The nanobody covered a patch formed by the target's C-terminal helix, the loop leading into it and the nearby N-terminal segment. The target was an ACB domain-containing protein from Basidiomycota, and this part of its surface offered a small nonpolar face bordered by charged side chains. All structures and binding outcomes described here were computed, and none was measured.

Target sequence: MRYTSAQFDKAVATVGQLPKDGPVKPSQPDQLVFYGLYKQATVGDVNTSRPGMMDFVGKAKWDAWKNNEGLSSDDAKSKYVEAFLDILAKNDNEEGAKYKAEIEFA

Starting nanobody, numbered sequentially rather than by an antibody scheme: QLQLVESGGGLVQAGGSLRLSCTASGSMFRAGWFRQGPGKEREFVAVIEADGVTAYYVDSVKGRFTISRDNAKNTLYLQMNSLKSEDTAVYYCAATRSKYYPRGYWGKGTRVTVSS

In the starting model, binder F34, A94, T96 and W106 gathered around target F105, while binder F34 and F44 covered target A101. Binder R30 formed a salt bridge with target E104, whose backbone was hydrogen-bonded to that of binder G104. At the other end of the helix, binder Y56, Y57 and K62 met target E94. This design was the first incumbent, the running best against which a new variant was judged.

Round 1 made G104->E, late in the binder's CDR3, and was predicted to diminish binding severely. The glycine had lain close enough to target E104 for a hydrogen bond between backbones, and the variant could not be placed reliably. A glutamate here probably crowded the helix and brought a negative charge up to an acidic residue.

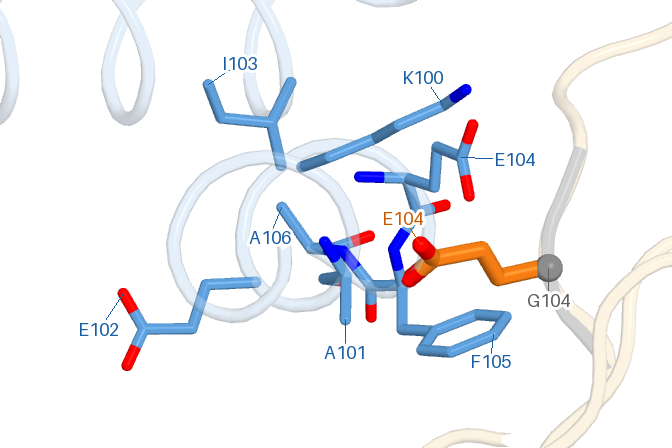
Binder G104->E laid onto the earlier design's pose, with the old side chain in gray, the new one in orange and target K100 through A106 in blue. The close-ups each come from a single predicted structure, whose polar contacts are dashed; the text counts only contacts that most of the models share.

Round 2 paired Y56->K + Y100->S, and the variant was expected to be a stronger binder. At the end of CDR2, Y56 had rested against target N93, E94 and A97. Lysine kept those neighbors and added a salt bridge to target D92, a plausible match for this acidic corner. In CDR3, binder position 100 exchanged a glancing contact with target R2 for one with M1, and binder G104 lost its backbone hydrogen bond. Neither mutation was tested separately, and both went into the new incumbent.

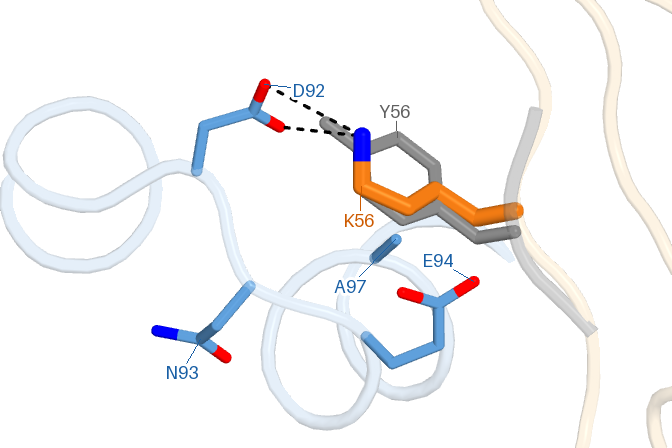
Binder Y56->K beside target D92, N93, E94 and A97.

In round 3, R97->K was predicted to be neutral. Neither side chain at this CDR3 position held a lasting contact with the target, which fitted the indifference to a swap of one positive residue for another. Binder R103 picked up a contact with target T4, but the mutation was not kept.

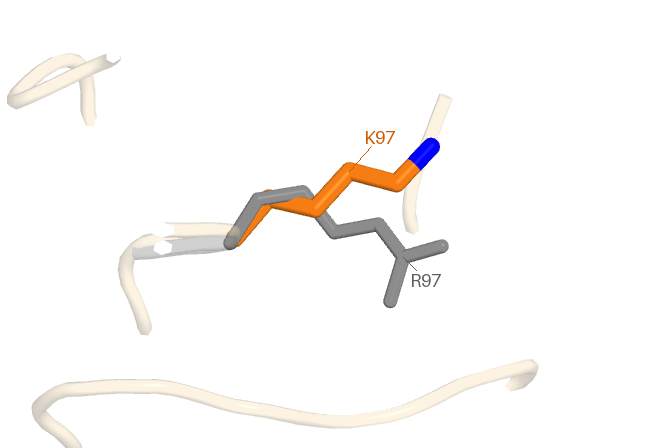
Binder R97->K, with no target residue near enough to be drawn.

Round 4 tried A94->L at the base of CDR3, which was computed to be highly unfavorable. The alanine's methyl group had sat against target F105, and with leucine the model found no dependable binding arrangement. Although leucine often suits an aromatic partner, the space beside this ring seemed too tight for it.

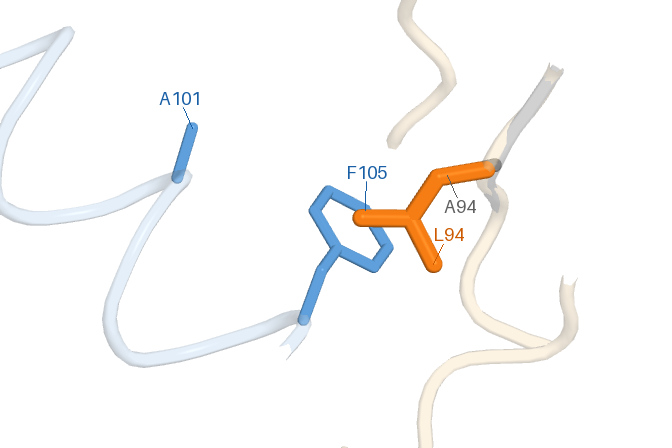
Binder A94->L laid onto the earlier design's pose, with target A101 and F105.

With R30->E in CDR1, the round 5 variant was much less likely to bind, by the model. Arginine had paired with target E104 while lying close to the like charge of target K100. Glutamate might have suited that lysine, but it presumably turned the attraction to target E104 into repulsion. No convincing complex emerged, and the incumbent stood.

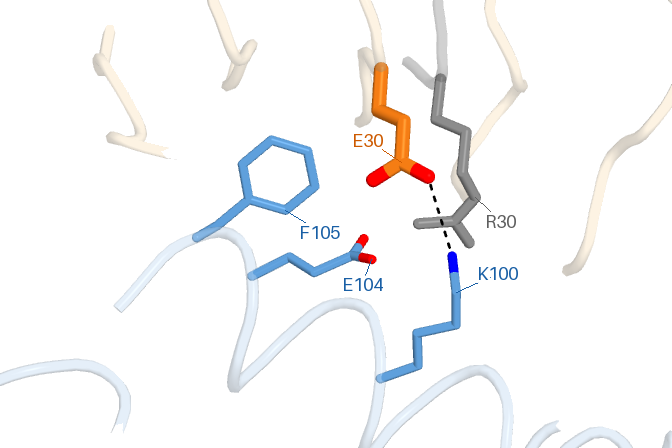
Binder R30->E near target K100, E104 and F105.

Round 6 reversed a charge with K56->E and was predicted to be strongly deleterious. The lysine had bridged to target D92 and lain along N93, E94 and A97, whereas the variant had no well-defined position on the target. Repulsion from target D92 and E94 was the likely cause, and lysine stayed.

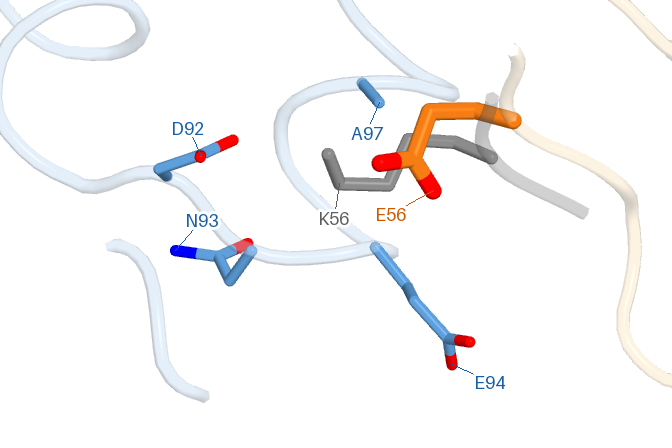
Binder K56->E with target D92, N93, E94 and A97.

Round 7 combined A55->K + A95->F, giving what was expected to be a far weaker binder. A55 in CDR2 had only grazed target E94, and A95 in CDR3 had only grazed target F105. The variant could not be docked with any certainty. Added bulk may have disturbed either loop, but such light contacts did not explain the loss or show which mutation caused it.

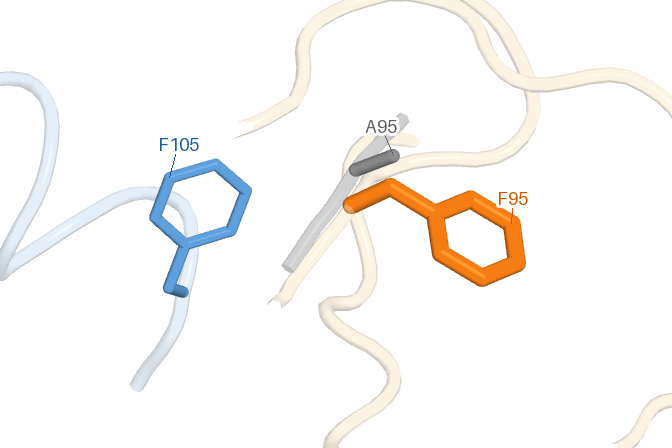
Binder A95->F next to target F105.

R30->E + P102->L, in round 8, was computed to be very unfavorable. Binder P102 had nestled against target M1 and Y3, and binder R30 had supplied the salt bridge to target E104. The model again gave no trustworthy complex. Because R30->E had done the same alone, the round revealed little about leucine in place of the proline.

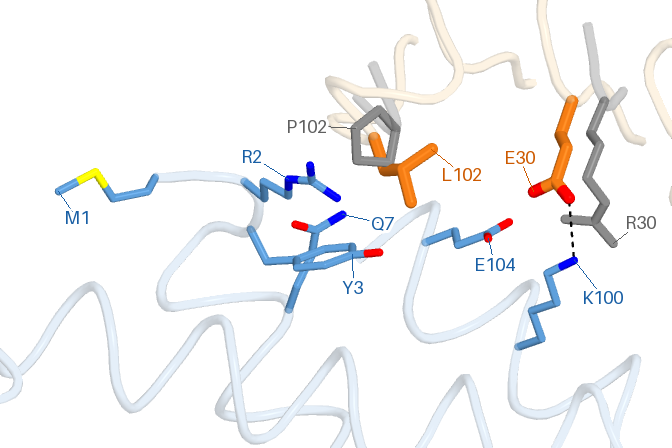
Binder R30->E + P102->L among target M1, R2, Y3, Q7, K100 and E104.

Round 9 introduced K56->N + G104->Y and was predicted to diminish binding sharply. Asparagine lacked the charge that had paired with target D92, and tyrosine put a large ring where glycine had skimmed target E104 and F105. Either change could have accounted for the absence of a reliable binding mode, and neither was retained.

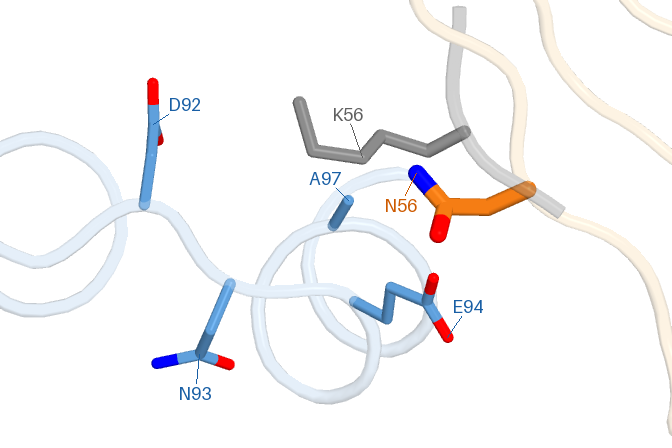
Binder K56->N alongside target D92, N93, E94 and A97.

In round 10, A95->F + P102->A left the nanobody less likely to bind, by the model. Despite its size, phenylalanine made no more than the alanine's faint contact with target F105. Binder A102 stayed against target Y3 and made a backbone hydrogen bond to target Q7, but lost the proline's contact with target M1. Removing proline may also have loosened CDR3, although the effects of the two mutations could not be separated. The incumbent was unchanged.

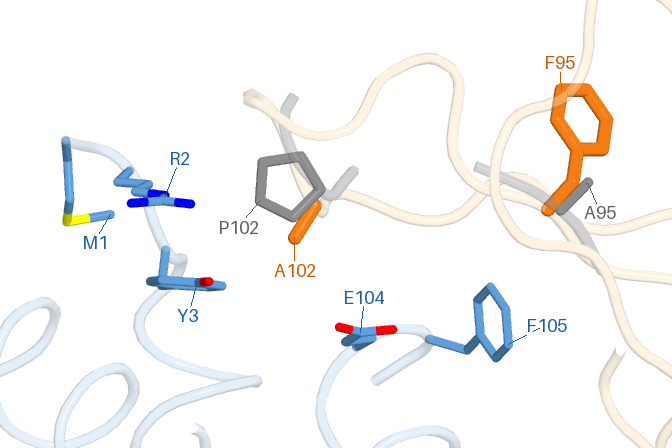
Binder A95->F + P102->A with target M1, R2, Y3, E104 and F105.

Round 11 tested G104->A, which was predicted to be deleterious. Alanine pressed on target F105 where glycine had merely brushed it, yet across the interface binder K56 lost its close packing with target D92 and N93. Even a methyl group here appeared to shift how the nanobody sat on the helix, in keeping with the larger losses for variants carrying glutamate or tyrosine. Glycine was kept.

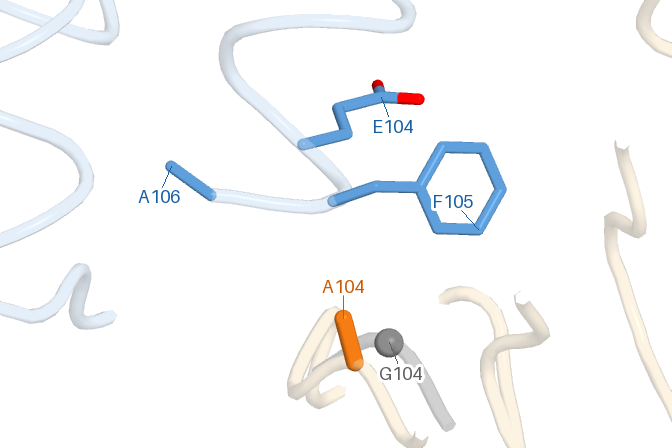
Binder G104->A beside target E104, F105 and A106.

Round 12 brought R30->L + K99->E and was predicted to boost binding greatly. Leucine gave up the salt bridge to target E104 and lay against that residue and target F105. It also removed a positive charge from beside target K100, which now formed a salt bridge with binder E49. Binder V47 reached target A101, and binder P102 reached target E104. Binder position 99 remained peripheral, shifting from a slight touch on target M1 to one on R2. A nonpolar residue at binder position 30 plausibly suited a spot between opposite target charges, where arginine and glutamate would each repel one neighbor. This variant became the incumbent.

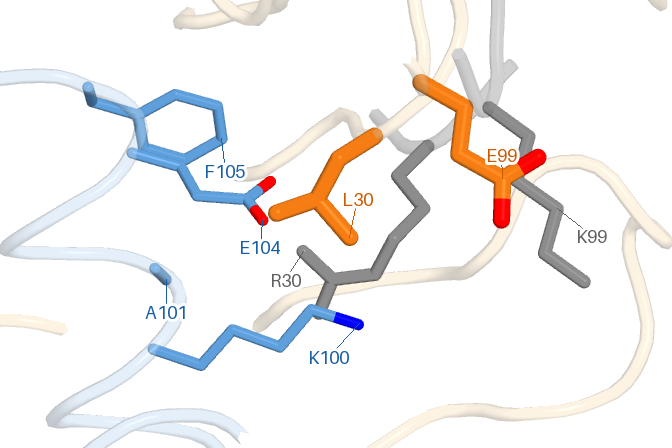
Binder R30->L + K99->E with target K100, A101, E104 and F105.

For round 13, G32->F + S100->Q was computed to be strongly unfavorable. Binder G32, just after CDR1, had been in marginal contact with target F105, and the backbone of binder S100 had hydrogen-bonded to target R2. The variant's placement was too uncertain to interpret. Crowding near target F105 was a reasonable guess, but the glutamine could also have contributed, and both mutations were dropped.

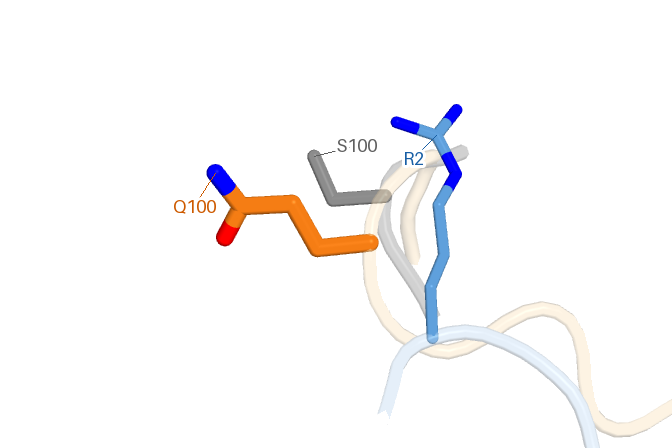
Binder S100->Q near target R2.

Round 14 made the reversion E99->K, which was predicted to be beneficial. Both residues only brushed target R2, so the local contacts did not explain the gain, though binder L30 added a contact with target A101. The variant took over as incumbent. It differed from the round 2 design by R30->L alone, which isolated the leucine as the source of the large predicted gain since then.

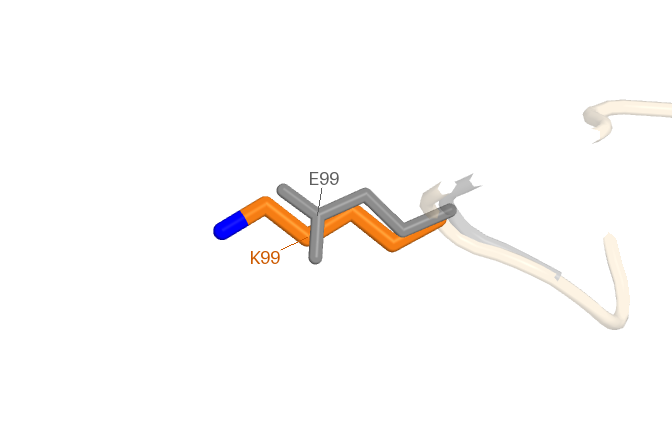
Binder E99->K, with no target residue close enough to appear.

K56->R followed in round 15, and the result was expected to be a much weaker binder. Arginine preserved the salt bridge to target D92 and the contact with A97, but no longer lay along target N93 and E94. Binder D59 came near the like charge of target E94. Binder V47 gained target F105, while binder L30, T96 and S100 lost contacts with target A101, E104 and R2, respectively. Positive charge alone was evidently insufficient, and the slimmer lysine, which was retained, probably fitted this loop better than a broad guanidinium group.

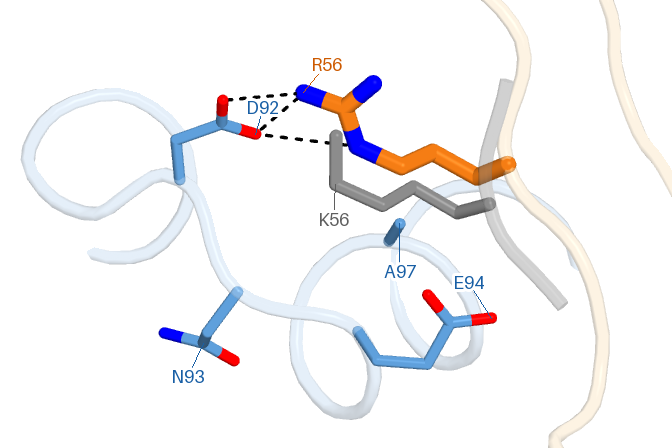
Binder K56->R facing target D92, N93, E94 and A97.

Round 16 joined Y101->R + G104->A and was predicted to be severely deleterious. Binder Y101 had leaned on target M1 and R2, whereas arginine found no stable partner, perhaps because target R2 repelled it. Binder G104 had by now recovered its backbone hydrogen bond with target E104, and alanine traded this for contact with target F105. New contacts from binder V47, K62 and P102 did not compensate. Binder L30 slipped off target A101 and, as in round 11, binder K56 lost packing with target D92 and N93, suggesting that the alanine bore part of the cost. The incumbent remained.

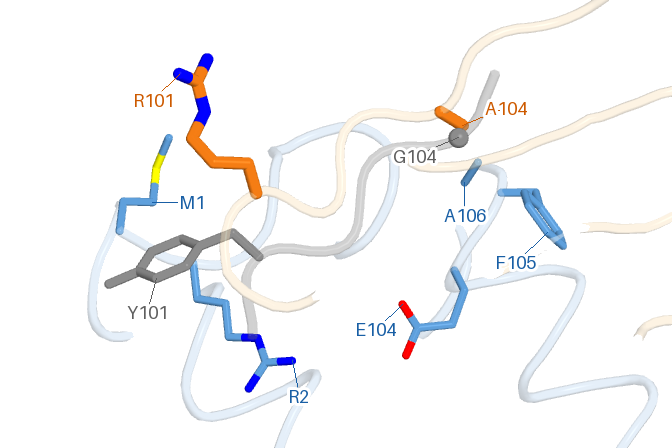
Binder Y101->R + G104->A with target M1, R2, E104, F105 and A106.

In round 17, E49->Q + A94->W made the nanobody far less likely to bind, by the model. Glutamine removed the charge that had paired with target K100, and tryptophan placed a bulky ring where alanine had fitted against target F105. No credible complex was obtained. Crowding would agree with the result for A94->L, but the share owed to the lost charge was unknown.

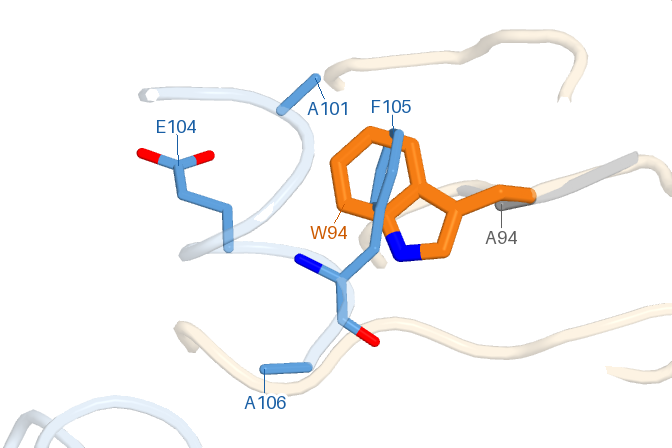
Binder A94->W laid onto the earlier design's pose, with target A101, E104, F105 and A106.

The best design overall was the round 14 incumbent, carrying R30->L + Y56->K + Y100->S. It was expected to be a much stronger binder than the starting nanobody, and its interface was modelled with confidence.

Final sequence: QLQLVESGGGLVQAGGSLRLSCTASGSMFLAGWFRQGPGKEREFVAVIEADGVTAKYVDSVKGRFTISRDNAKNTLYLQMNSLKSEDTAVYYCAATRSKSYPRGYWGKGTRVTVSS

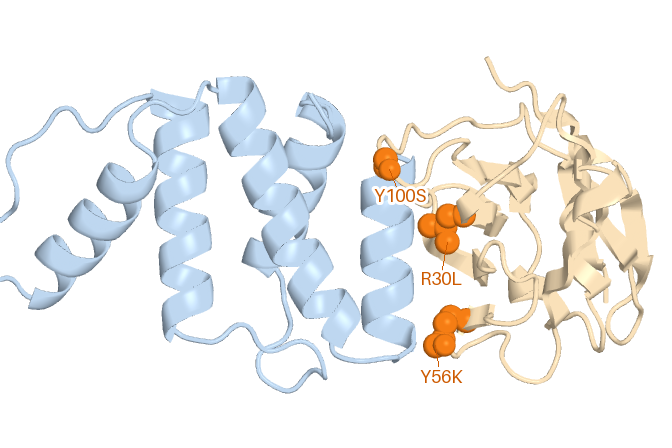
The whole final complex, with the target in pale blue, the binder in pale orange and the side chains that differ from the start as orange spheres.

Against this target, the predictions favored a close, largely nonpolar cover over target A101 and F105, supplied by binder L30, F34, F44, V47, A94, T96 and W106. Leucine at binder position 30 had the clearest support, while most of the other residues in that cover were never varied. Around it, the best model matched charges, with binder E49 at target K100, binder K62 at target E94 and binder K56 at target D92, where lysine specifically was preferred. Binder residues 100 to 103 held the target's N-terminal segment through backbone hydrogen bonds and the rings of Y101 and P102.

The predictions also favored staying small where the binder approached the helix closely, with alanine at binder position 94 and glycine at 104. They argued against a charged residue at binder position 30 and against glutamate or arginine at 56. More tentatively, since the evidence came from paired mutations, they discouraged adding bulk at binder positions 32, 55 and 95 or replacing binder E49, Y101 or P102.